# Mutating a minibinder against BrxF

The target was the BREX-3 system P-loop-containing protein BrxF, from Pseudomonadota.

Target sequence: MTHAFALSAEVAKLPALERLIEEINDLQSKLILLVGSSGKTRLLRALARRLNAKPLNVGVTLGRRLAVTPVSDRGFSTNELLREITDGVSGDAPLLLDNLEVLFEPSLKVNPLNVIKLLAHSRPVIAVWPGEIHNDRLIYTGMGHPEHRDYSRDGVVVFETAQRQ

Starting binder sequence: MLTREEKIDAVEFLLRVLGRYIYNNRETLSGDLSDGDAREDLRFMLEFVRAILSIIYEIITSPTAN

All structures here were computer models, and all effects on binding were predicted from them rather than measured.

## Tyr21→Gln and Glu27→Arg

The mutant combining Tyr21→Gln and Glu27→Arg scored about level with the parent sequence, here the starting design. Gln21, on the binder's first helix, lay against target Glu101 as the tyrosine had, although binder Asn25 lost its hydrogen bond to that glutamate. Position 27 made no lasting contact with either charge.

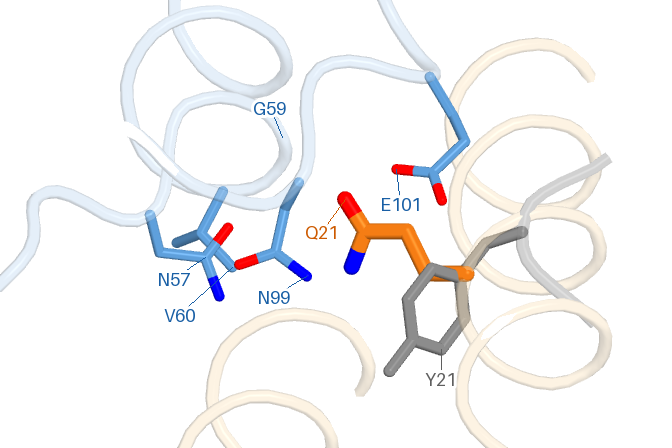
Tyr21→Gln near target Asn99 and Glu101, with the old side chain gray, the new one orange and target residues blue. In every panel, a dashed line is a polar contact in that particular model; a bond that most other predictions lack is treated as absent in the text.

## Tyr23→Trp

Tyr23→Trp left predicted binding essentially unchanged. The tyrosine had rested on the target's Thr141 and His145, whereas the larger indole only grazed Met143. Binder Asn24 gained a hydrogen bond to target Glu101 and binder Glu47 lost one to Asn57, so the changes may have offset each other.

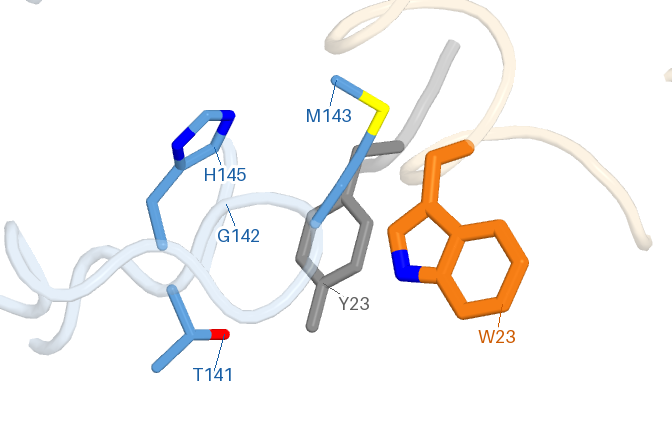
Tyr23→Trp beside target Thr141, Met143 and His145.

## Tyr21→Trp, Asp37→Thr and Glu40→Leu

Together, Tyr21→Trp, Asp37→Thr and Glu40→Leu made little difference to the modelled interaction. Trp21 stayed against target Glu101 and added a hydrogen bond to Asn99. The binder's second helix gave up salt bridges to target Arg42 and Arg45, but Leu40 leaned on both arginines, perhaps compensating.

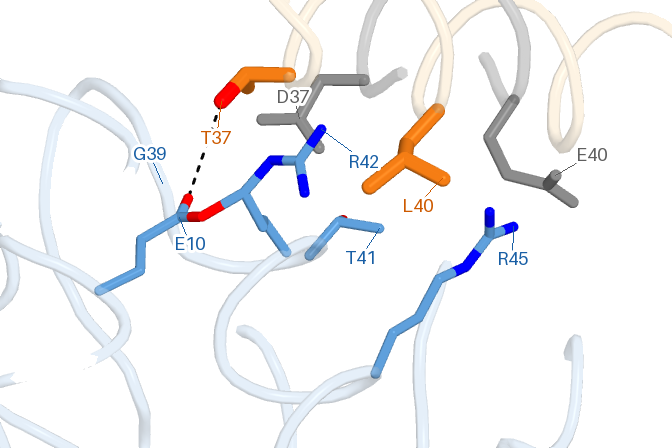
Asp37→Thr and Glu40→Leu with target Arg42 and Arg45.

## Gly36→Asp

With Gly36→Asp, the binder was about as likely to bind as before, by the model. The glycine had only brushed target Arg42 and Arg45, and the aspartate, despite its complementary charge, engaged neither steadily.

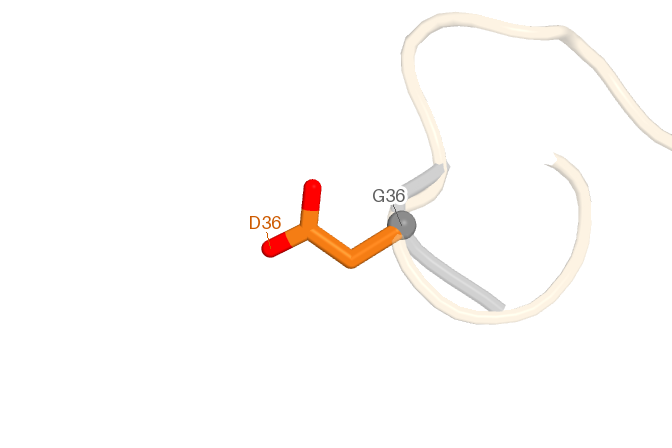
Gly36→Asp, with the old binder laid onto the new pose and no target residue close enough to draw.

## Phe13→Val, Arg20→Lys and Glu47→Arg

The combination of Phe13→Val, Arg20→Lys and Glu47→Arg was predicted to impair binding severely, and the model could not place this mutant reliably. In the parent sequence, Phe13 had sat among target Leu66, Ala67, Arg74, Val102, Glu105 and Leu108. Arg20 had formed salt bridges with target Glu105 and Glu147, and Glu47 a hydrogen bond with Asn57. Losing the ring was a plausible cause, but the three effects could not be separated.

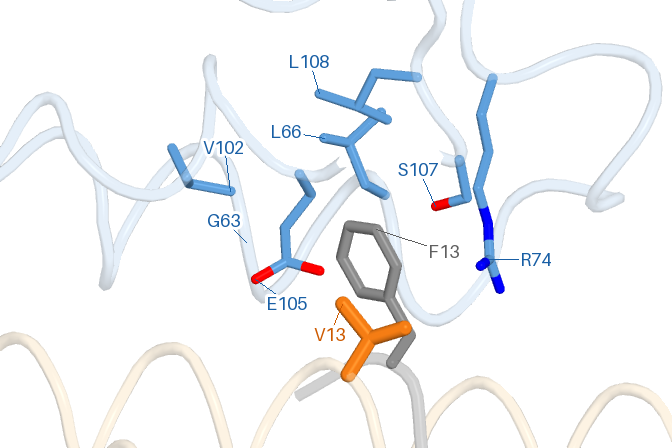
Phe13→Val among target Leu66, Arg74, Val102, Glu105 and Leu108.

## Tyr21→Trp and Ala51→Met

The modelled interface improved with Tyr21→Trp and Ala51→Met, and this mutant became the parent sequence. Trp21 retained the contact with target Glu101. On the second helix, Ala51 had touched only target Arg64, while the long, flexible methionine also reached Val60. That extra nonpolar contact may have helped, especially as Trp21 had appeared in a neutral mutant, but neither mutation was tested alone.

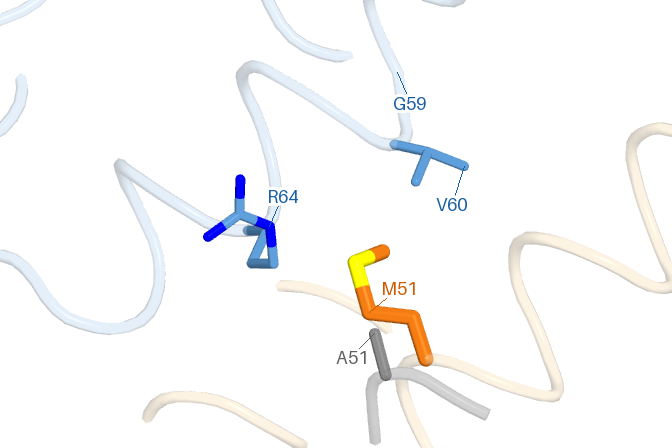
Ala51→Met beside target Gly59, Val60 and Arg64.

## Phe44→Thr

Phe44→Thr made the modelled interaction much stronger and was carried forward. The phenyl ring on the second helix had pressed against target Asn57 and Asn99, two polar loop residues. Threonine instead hydrogen-bonded to Asn57, and binder Glu47 gained a salt bridge with target Arg64. A small polar side chain probably suited these amides better and may have let the binder settle differently, since its Leu2 and Asp9 also picked up target Pro70 and Val71.

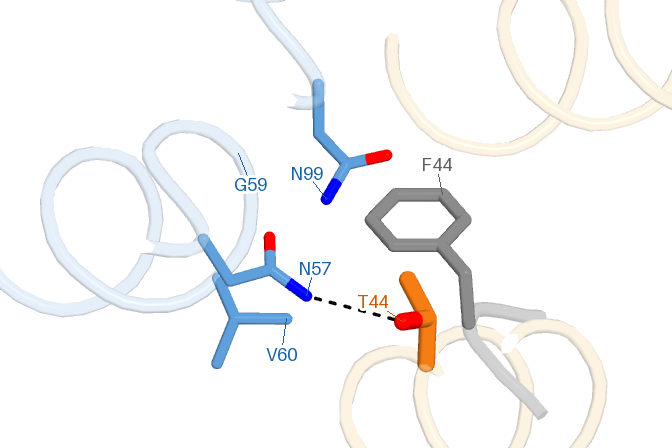
Phe44→Thr near target Asn57 and Asn99.

## Gly36→Pro

The Gly36→Pro mutant scored much the same as the new parent sequence. Neither residue held a contact with the target, and the second helix apparently tolerated a rigid proline here.

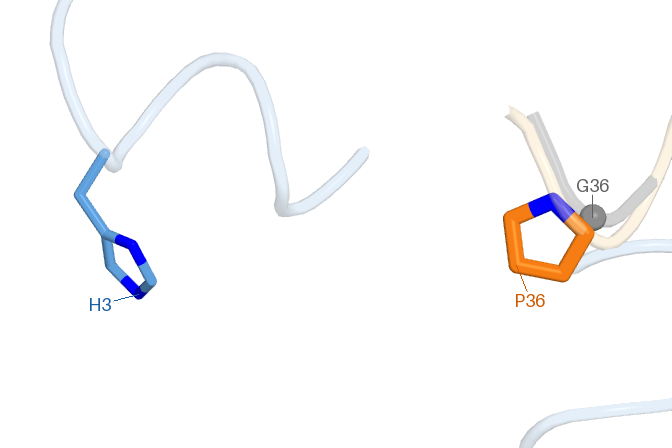
Gly36→Pro with target His3.

## Val17→Phe and Trp21→Phe

With Val17→Phe and Trp21→Phe, the modelled interface deteriorated sharply. Val17, on the first helix, had fitted against target Val102 and Glu105; the ring instead met Gly59, Glu101 and Val102. Phe21 still touched target Asn99 but lacked the indole NH to hydrogen-bond with it, and lost Glu101. Either mutation could have been responsible.

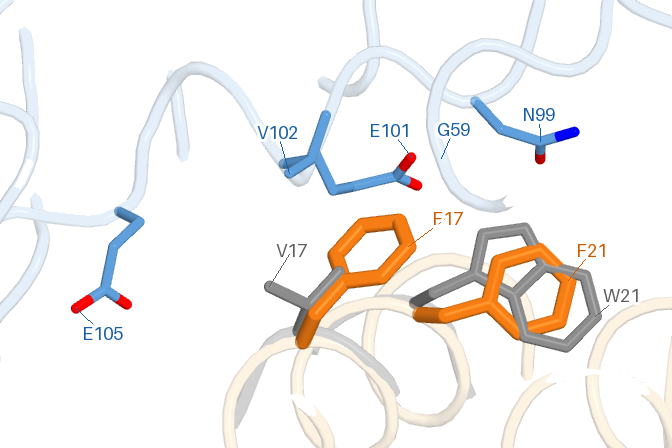
Val17→Phe and Trp21→Phe near target Asn99, Glu101 and Val102.

## Val17→Phe

On its own, Val17→Phe scored far below the parent sequence, so it was sufficient for a large loss. The ring again lay against target Gly59, Glu101 and Val102, while binder Phe13 lost target Leu108 and binder Asp9 lost Val71. I inferred that the extra bulk disturbed the seating of the first helix.

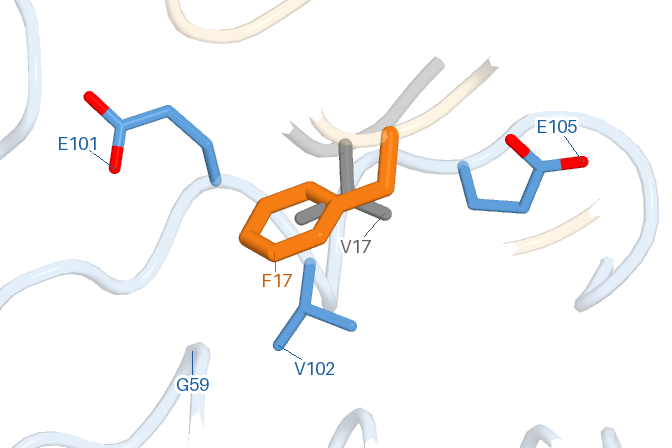
Val17→Phe with target Gly59, Glu101, Val102 and Glu105.

## Val17→Phe and Gly36→Pro

Pairing Val17→Phe with Gly36→Pro made the binder far less likely to bind, by the model. Pro36 remained out of contact and Phe17 met the same three target residues, while binder Leu14 and Trp21 slipped off target Gly63 and Glu101, respectively. The single mutants pointed to Phe17 as the cause.

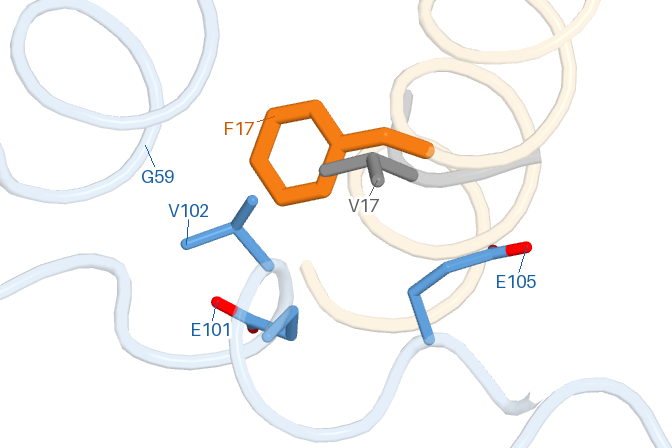
Val17→Phe, from the mutant that also carried Pro36, near target Glu101 and Val102.

## Val17→Phe, Trp21→Phe and Gly31→Lys

The modelled interaction became much weaker with Val17→Phe, Trp21→Phe and Gly31→Lys. Phe17 kept only target Val102, and Phe21 merely skimmed Asn99 and Glu101. Lys31, in the loop between the binder's helices, found no stable partner, like the glycine before it. Phe17 could account for the loss, leaving the other two effects unknown.

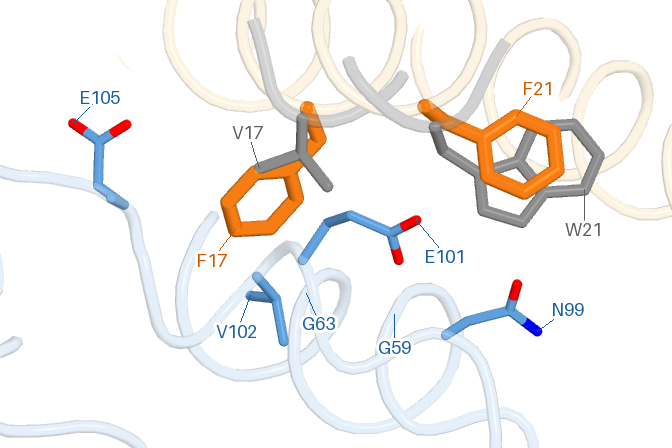
Val17→Phe and Trp21→Phe beside target Asn99, Glu101 and Val102.

## Phe13→Tyr

Phe13→Tyr added just a hydroxyl, yet was predicted to impair binding greatly. The tyrosine kept target Leu66, Val102 and Glu105 and hydrogen-bonded to the Val102 backbone, but lost Leu108. This largely nonpolar site seemed tailored to a plain phenyl ring, and the new bond probably did not repay the cost of accommodating a polar group.

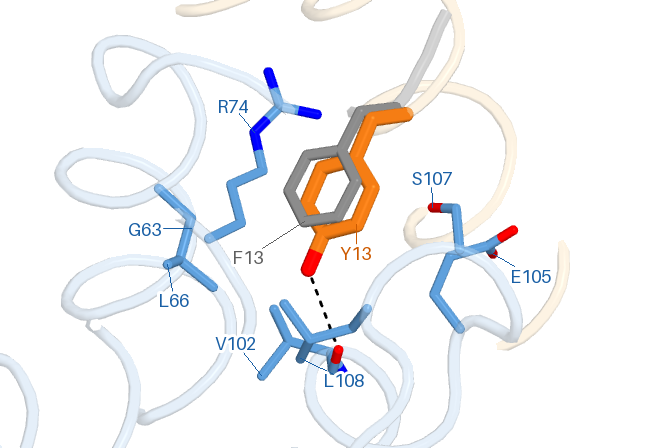
Phe13→Tyr among target Leu66, Val102, Glu105 and Leu108.

## Phe48→Ile

The Phe48→Ile mutant fell well below the parent sequence in score. From the second helix, the ring had covered target Gly59 and Val60, whereas isoleucine reached only Val60. Glycine leaves an open backbone surface that a flat ring can cover, and the shorter, branched side chain probably could not.

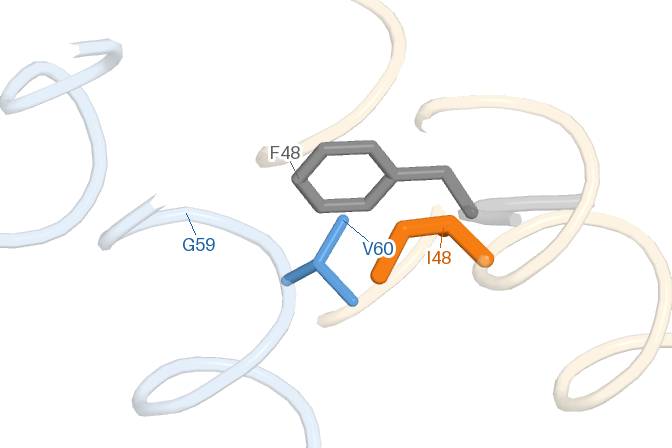
Phe48→Ile against target Gly59 and Val60.

## Leu14→Asn, Glu27→Arg and Glu40→Trp

Leu14→Asn, Glu27→Arg and Glu40→Trp were together predicted to improve binding, and all three entered the parent sequence. Leu14 had touched target Gly63 and Ala67; asparagine gave up Ala67 but hydrogen-bonded to the Gly63 backbone. Trp40 lay against target Arg45, as the glutamate had, and Arg27 stayed clear of the target. The new bond or an aromatic contact with arginine could have helped, though neither was isolated. The gain came despite binder Thr44 losing its bond to target Asn57.

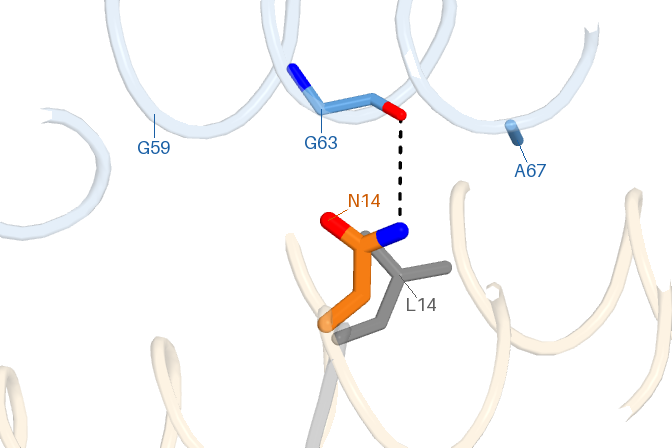
Leu14→Asn near target Gly59, Gly63 and Ala67.

## Phe13→Gln and Asn24→Gly

Combining Phe13→Gln with Asn24→Gly made the modelled interface deteriorate badly. Gln13 hydrogen-bonded to target Arg74 but abandoned Leu66, Val102 and Leu108. Gly24 could not replace the asparagine's hydrogen bonds to target Glu101 and Thr141, and binder Asn14 and Trp21 lost their bonds too. The result fitted a need for phenylalanine at position 13, although Gly24 may have contributed.

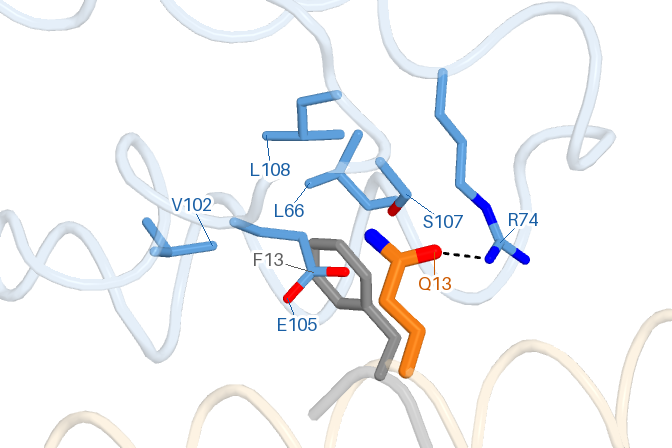
Phe13→Gln with target Leu66, Arg74, Val102 and Leu108.

## The final design and what BrxF favored

The best design carried Leu14→Asn, Tyr21→Trp, Glu27→Arg, Glu40→Trp, Phe44→Thr and Ala51→Met. It scored far above the starting design, with a confidently modelled interface.

Final binder sequence: MLTREEKIDAVEFNLRVLGRWIYNNRRTLSGDLSDGDARWDLRTMLEFVRMILSIIYEIITSPTAN

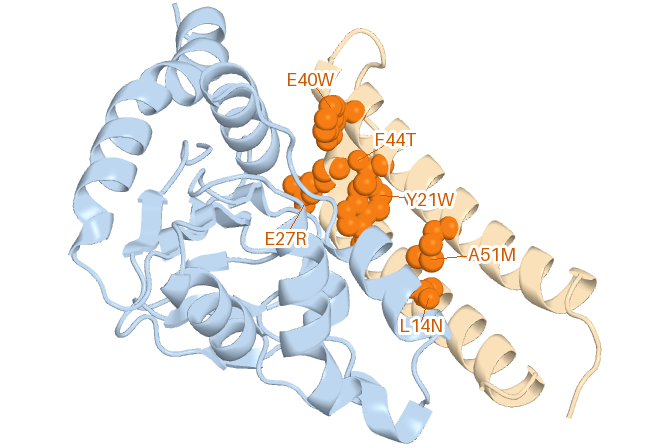
The final complex, with the target pale blue, the binder pale orange and side chains that differ from the start as orange spheres.

The predictions favored a closely fitted nonpolar center: binder Phe13 against target Leu66, Val102 and Leu108, a compact Val17 against Val102, and the ring of Phe48 over Gly59 and Val60. They also favored small, polar threonine over phenylalanine at position 44, near target Asn57 and Asn99, which was the only gain traced to a single mutation.

Support was less direct for the residues that arrived in groups: a long nonpolar Met51 on target Val60 and Arg64, hydrogen-bond donors Asn14 and Trp21 facing the Gly63 backbone and Asn99, and Trp40 on Arg45. Around them, binder Asp9, Asp35 and Asp37 paired with target arginines, Arg16 and Arg20 paired with glutamates, and Asn24 bonded to Glu101 and Thr141. Binder positions 23 and 36 tolerated the substitutions tried.

The changes to avoid, by the model, were a polar group or smaller side chain at position 13, a bulky ring at 17 and loss of the ring at 48.